The target is a helix-turn-helix transcriptional regulator from Bacillales.

Target sequence: MNLSDRNENGPLTEAFYYILLSLYPGPAHGYGIMQVIEQMSSGRVHVGAGTLYTALNSLLGKKWIENAPTPESTDARRKMYAITEAGRLAAEAEMNRLEELLRNGRKMTASREGL

Starting minibinder: SNEERRIREMKEKIRDTRSEIQIARRRKDKKFAEFLIEIIEWLLEQTDDKENRKSLKELLKEVEELEKSL

Computed backbone of the complex, before any changes:
Amino acid sequence: MNLSDRNENGPLTEAFYYILLSLYPGPAHGYGIMQVIEQMSSGRVHVGAGTLYTALNSLLGKKWIENAPTPESTDARRKMYAITEAGRLAAEAEMNRLEELLRNGRKMTASREGL
Amino acid sequence: SNEERRIREMKEKIRDTRSEIQIARRRKDKKFAEFLIEIIEWLLEQTDDKENRKSLKELLKEVEELEKSL
């Protein structure tokens, strides 16, 4: 048995997953992250400023995201976040887990209308 | 219309932000107050509505004073 393929961290919350995905195009501010999450979830995943703040701190602690270089403009005080390689691996592991779940679900639920 | 809907949606964001400021105040959380300042500054860039801009500027002043006091 190959022990290396297990996901030892378990499933991600939807908030963690969406935050990580929102950073794939590049670094973003907190508000930009909130906008992308709202768009991706069609409003179903409601992440207020407080919830986002707590999630960002958790992801920073896991080193799945990092503070990005601040632009040299009046926006220099605004924190930018970037996904790390560890964060990309975590998001991709979660995507693979969800793909397997969906594939198995479709297989089992498609089994019968018939006799 | 679309403009009326955007104005209404911004009012909801302002209401939610005001509630978050009170949470930051109760918890005496300076870093969260700093985060909320950033959020309000971005919201100001998203609206041209005069009433909403006035409300956002009032919230910004309130949270800046809170952050400095912590």

All structures and binding effects here are computed rather than measured.

Once the E38A/I39N variant is adopted, the binder is predicted to hold the target more loosely. Both swaps sit in binder helix 2. I39 rests against target Y31, whereas N39 only grazes target Y31, M34 and A49. At position 38, alanine trades contact with target R78 for Y31 and R77. Losing the hydrophobic isoleucine is a plausible cause, but this step doesn't separate the swaps. The starting design remains the baseline.

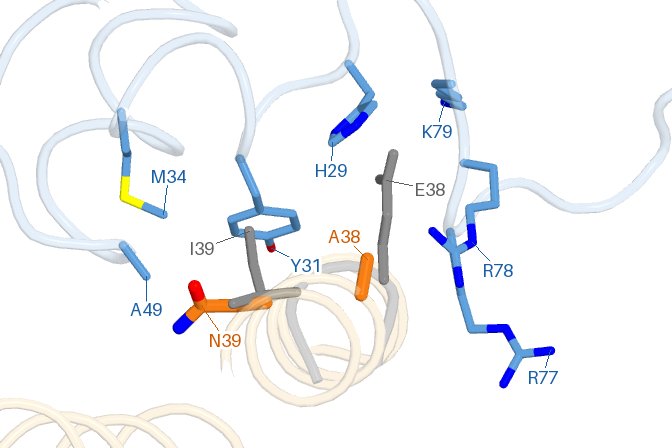
E38A and I39N near target Y31, R77 and R78, with old side chains gray, new ones orange and target residues blue. Throughout, dashed lines are the polar contacts of just the one model drawn; only those that persist from model to model count as bonds in the text.

E20R vs. the baseline gives a large predicted advantage to the baseline. E20, in binder helix 1, hydrogen-bonds to the backbone of target G50. Arginine still touches that glycine but makes no such bond, probably because it cannot replace a carboxylate as an acceptor.

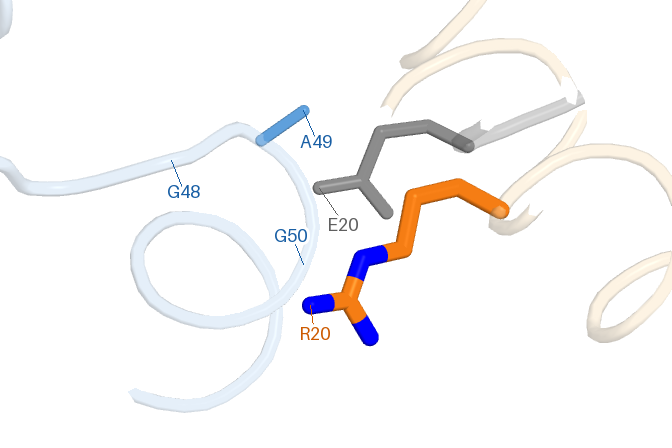
E20R beside target G48, A49 and G50.

As a result of F32L in helix 2, predicted affinity decreases. The phenylalanine lies against target A49, G50 and Y53, while leucine reaches only Y53, keeping the hydrogen bond from its own backbone to that tyrosine. Binder E20 also loses its bond to target G50, so the broad ring may help seat its neighbours.

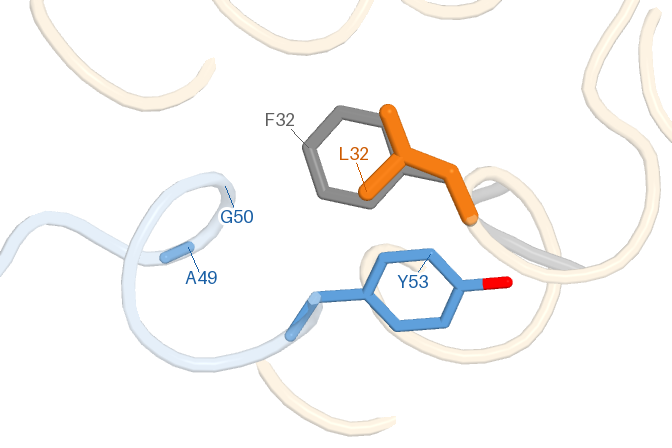
F32L with target A49, G50 and Y53.

Once E38G is introduced, the modelled interaction persists about unaltered. Glutamate's packing against target R78 gives way to a faint touch on R77, which suggests that this side chain contributes little in the current setting. The swap is not kept.

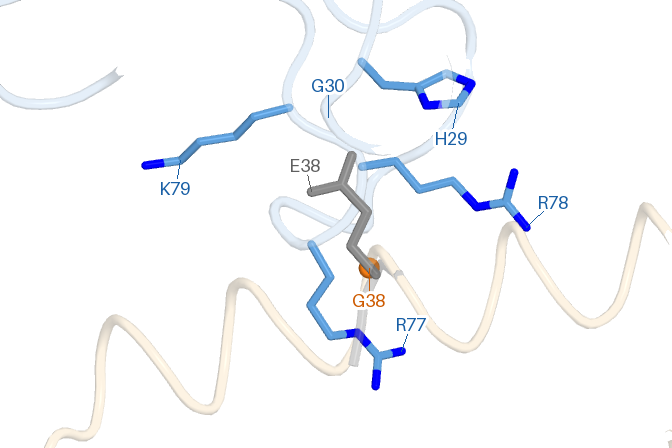
E38G near target H29, R77 and R78.

With F35G adopted, the binder is expected to bind far more loosely. From helix 2, F35 fits among target G30, A49, L52, Y53 and L56. With glycine, the binder cannot be placed reliably on the target at all, presumably because nothing fills this largely hydrophobic patch.

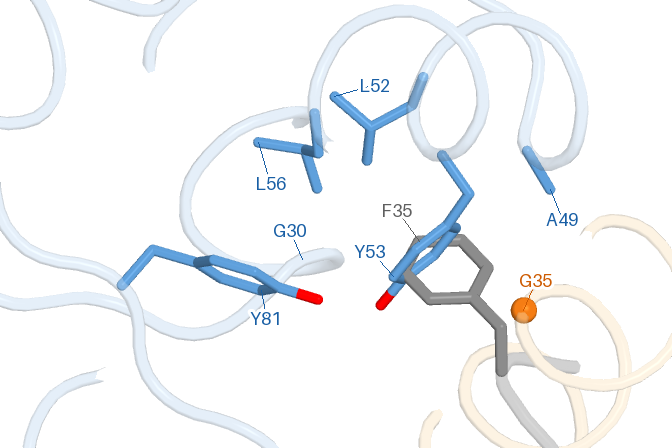
F35G among target G30, A49, L52, Y53 and L56.

F35M vs. the baseline comes out in the baseline's favor for predicted binding. Methionine keeps target L52 and Y53 but loses G30, A49 and L56. Binder D29 gains packing and a hydrogen bond with target Y53, without making up the difference. A flexible hydrophobic chain seems only a partial substitute for the ring.

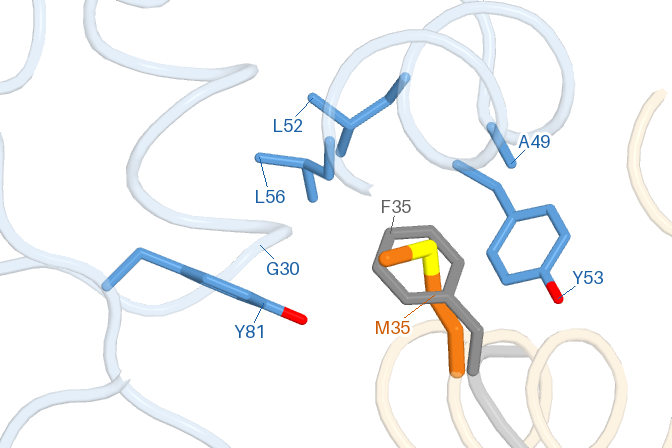
F35M with target A49, L52, Y53 and L56.

As a result of D29V, computed affinity drops sharply. D29 sits in a binder loop and only brushes target Y53, and valine makes no lasting contact. Although binder I39 gains contact with target G30, two hydrogen bonds disappear: binder E20 to the target G50 backbone, and the binder F32 backbone to target Y53. The aspartate may support the interface indirectly by shaping the loop.

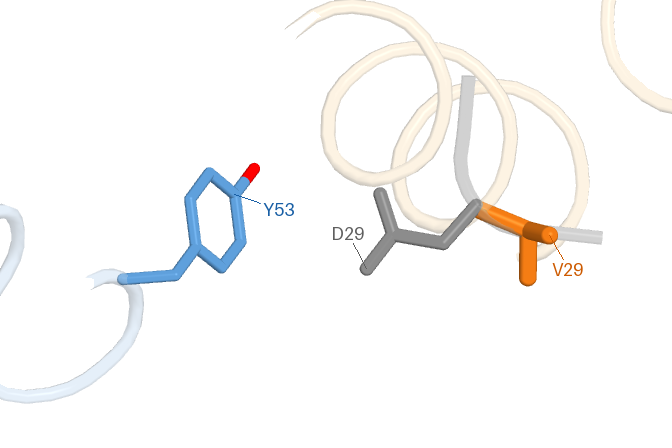
D29V beside target Y53.

Once I39K is introduced, the predicted interaction weakens. Lysine still leans on target Y31, but binder E20 switches its hydrogen bond from the backbone of target G50 to that of A49, and binder F32 loses its bond to target Y53. The long, charged chain apparently disturbs the neighbouring fit.

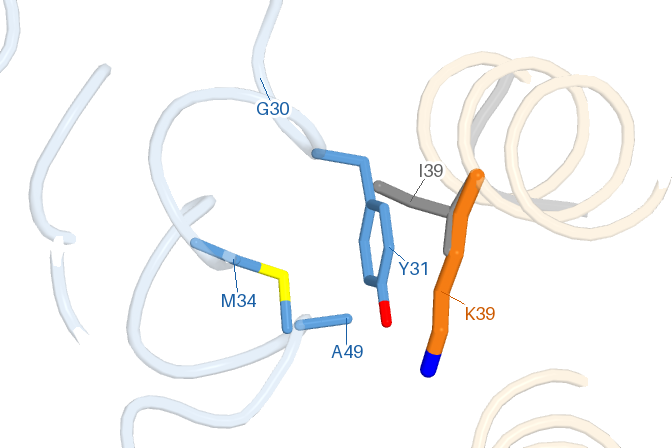
I39K near target Y31, M34 and A49.

With I39E adopted, the binder is modelled as binding more loosely. Glutamate only skims target Y31 and M34, and new packing between binder K13 and target Y31 doesn't compensate. Since both charges fare worse than isoleucine, position 39 probably needs a nonpolar fit.

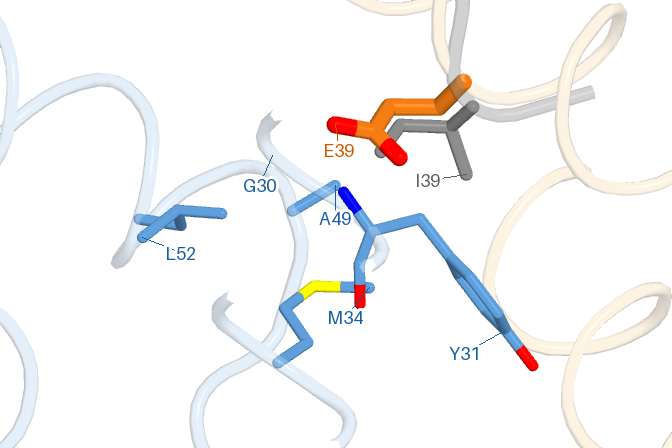
I39E near target Y31, M34 and A49.

E38D vs. the baseline is roughly a tie in predicted binding. The shorter acid leaves target R78 to touch and hydrogen-bond with target H29. That looks like an even trade, and the starting design stays as the baseline.

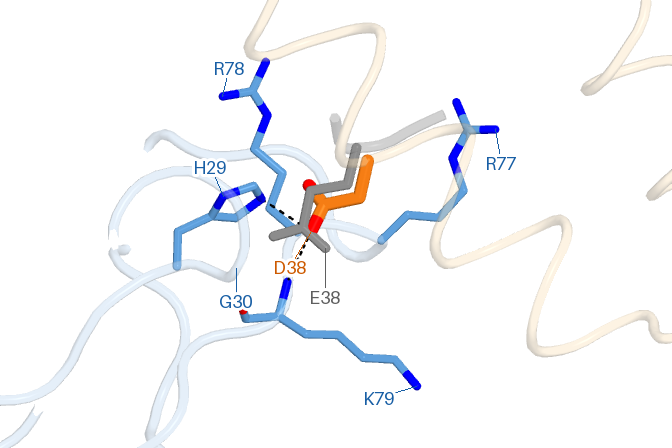
E38D with target H29, G30 and R78.

As a result of W42G in helix 2, predicted affinity increases. Tryptophan contacts target H29, Y31 and R78, while glycine hardly reaches Y31 and R78. However, binder E38 now settles against target H29 and G30 and hydrogen-bonds to the G30 backbone. The likely reading is that the bulky indole, for all its contacts, keeps the glutamate from a better position. W42G is carried forward as the new baseline.

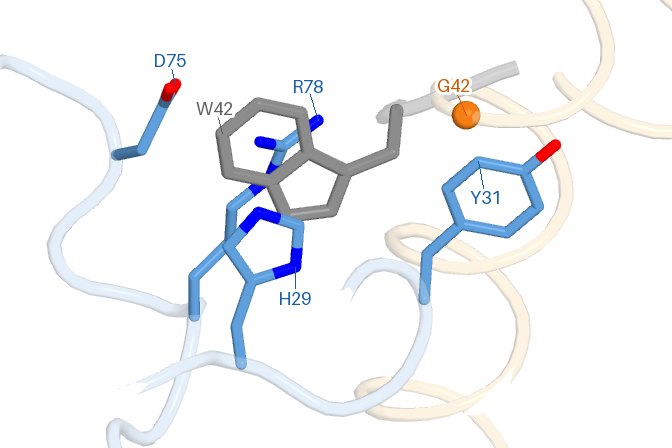
W42G with target H29, Y31 and R78.

Once F35D is introduced, the computed interaction weakens greatly. The ring's contacts around target L52, Y53 and L56 give way to a complex with no dependable arrangement. Burying a charge against those leucines would be expected to cost a lot.

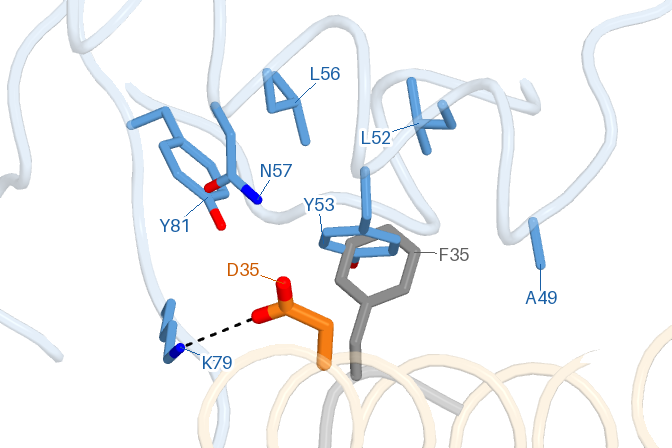
F35D among target A49, L52, Y53 and L56.

With F35N adopted, the binder is predicted to bind much more loosely. Again the phenylalanine's packing is lost and no trustworthy placement emerges. Asparagine is neutral, so the trouble at this position seems to go beyond charge to missing hydrophobic bulk.

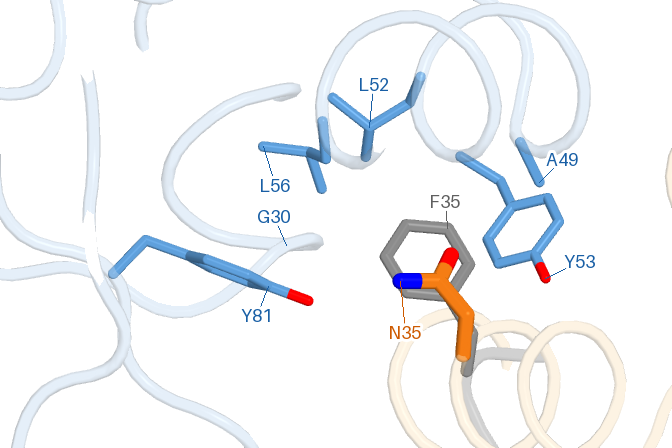
F35N among target G30, L52, Y53 and L56.

I39V vs. the baseline leaves the baseline far ahead in predicted binding. In this background isoleucine touches both target Y31 and A49. Valine keeps only A49, and the binder shifts on the target. Binder E41 moves away from the like-charged target D75, but that doesn't rescue it. Being hydrophobic appears insufficient at 39, where length and shape probably matter too.

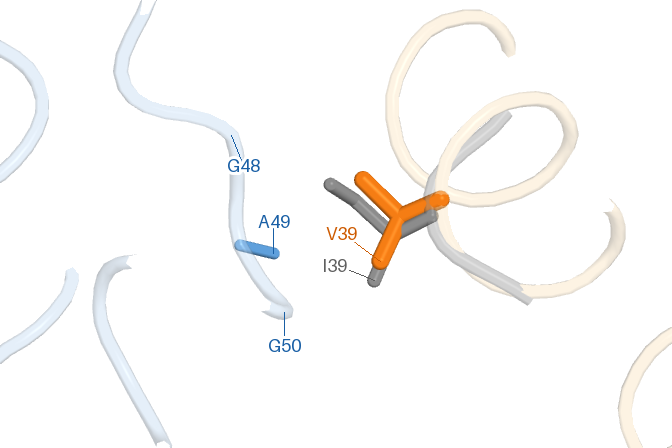
I39V near target G48, A49 and G50, with the old binder laid onto the new pose.

After E38F, predicted affinity roughly holds. The glutamate's hydrogen bonds to target H29 and the G30 and Y31 backbone are lost, and the ring lies against target D75, R77 and R78 instead. The close approach of binder E41 to target D75 also goes. New packing and less repulsion may offset the lost bonds. The baseline keeps its glutamate.

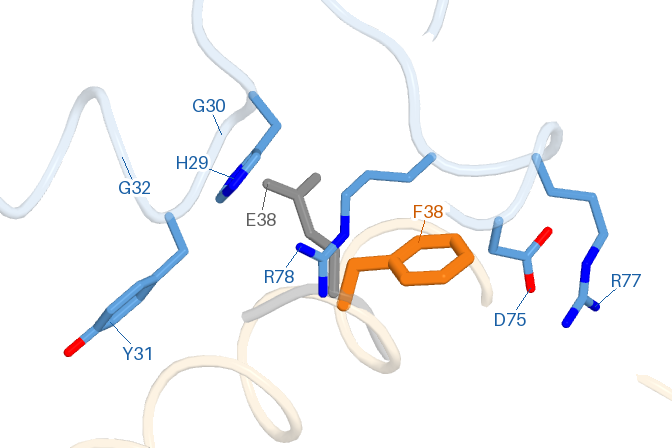
E38F with target H29, G30, Y31, D75, R77 and R78.

Once E41H is introduced in helix 2, the modelled interaction stays about the same. E41 forms a salt bridge with target R78 but also sits near the negative target D75, while histidine makes no persistent contact. Removing an attraction and a repulsion together plausibly cancels out, and the swap is not retained.

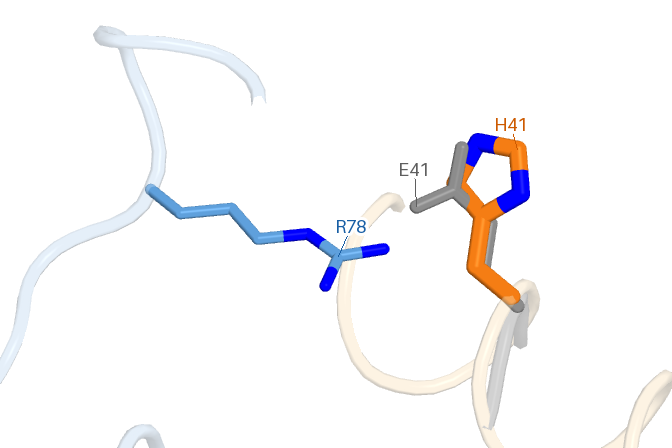
E41H beside target R78.

Once the Q46D/V63A variant is adopted, the binder is predicted to grip the target more tightly. In helix 2, Q46 simply rests on target Y31, whereas D46 keeps that contact and adds hydrogen bonds to target Y31 and Q35. Position 63, in helix 3, has no stable target contact as either residue. The new bonds are the more visible explanation, though neither swap is tested alone. Both join W42G in the baseline.

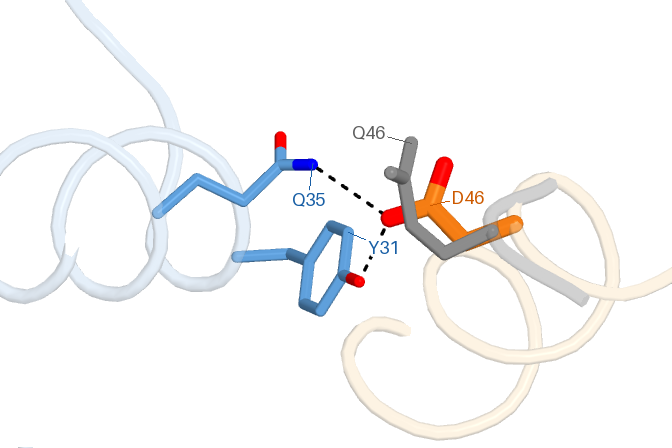
Q46D with target Y31 and Q35.

K31D vs. the baseline is about even in computed binding. K31, in binder helix 2, sits close to target K79, another positive charge. Aspartate removes that pairing but makes only glancing contact with target Y53 and K79. The contacts don't explain why this brings no gain, and K31 stays.

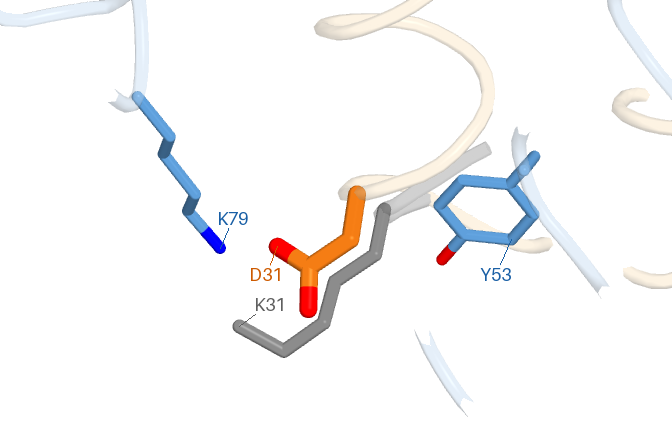
K31D near target Y53 and K79.

As a result of E38G and G42W together, predicted affinity decreases. The restored tryptophan meets target H29 and Y31, but glycine at 38 gives up the hydrogen bonds to target H29, G30 and Y31, and binder F35 loses touch with target G30. This fits the idea that a small residue at 42 lets binder E38 engage, although the loss can't be assigned to either swap alone. Neither is kept.

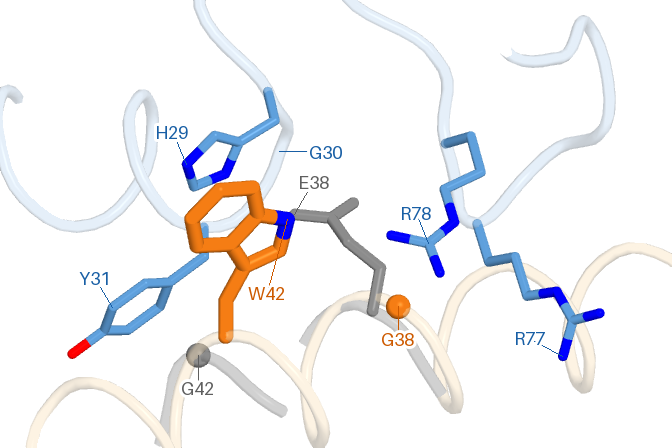
E38G and G42W with target H29, G30, Y31, R77 and R78.

The best design overall carries W42G, Q46D and V63A, and is predicted to bind far better than the start, with a confidently modelled interface.

Final sequence: SNEERRIREMKEKIRDTRSEIQIARRRKDKKFAEFLIEIIEGLLEDTDDKENRKSLKELLKEAEELEKSL

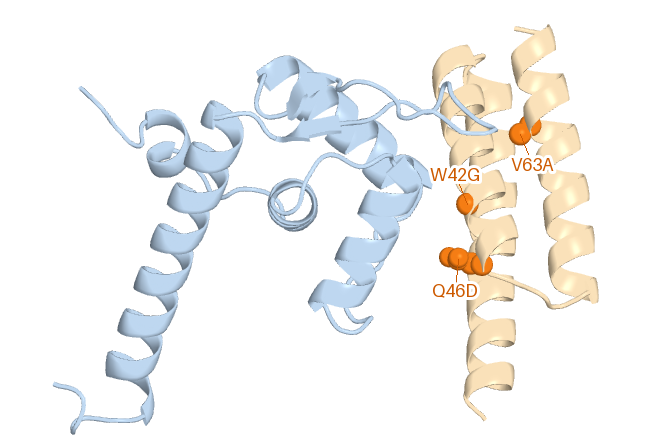
The final complex, with the target pale blue, the binder pale orange and side chains that differ from the start as orange spheres.

Against this target, the predictions favor a binder whose helix 2 supplies a closely fitted hydrophobic centre: F35 in the patch around target L52, Y53 and L56, F32 over target G50 and Y53, and I39 against target Y31. Every replacement tried at these positions does worse, even conservative ones, and tiny or polar residues at 35 are especially costly.

Around that centre, they favor acidic side chains placed to make hydrogen bonds: binder E20 to the target G50 backbone, binder E38 to target H29 and the adjacent backbone, and binder D46 (tested only alongside V63A) to target Y31 and Q35. The final model also has binder L43 against target Y31, and salt bridges from binder K13 to target E38 and from binder E45 to target R78. Binder positions 31, 38 and 41 tolerate the single swaps tried. For predicted affinity, keep aspartate in the loop at 29, avoid arginine at 20, and choose glycine over tryptophan at 42, where leaving room appears to be worth more than the extra contacts.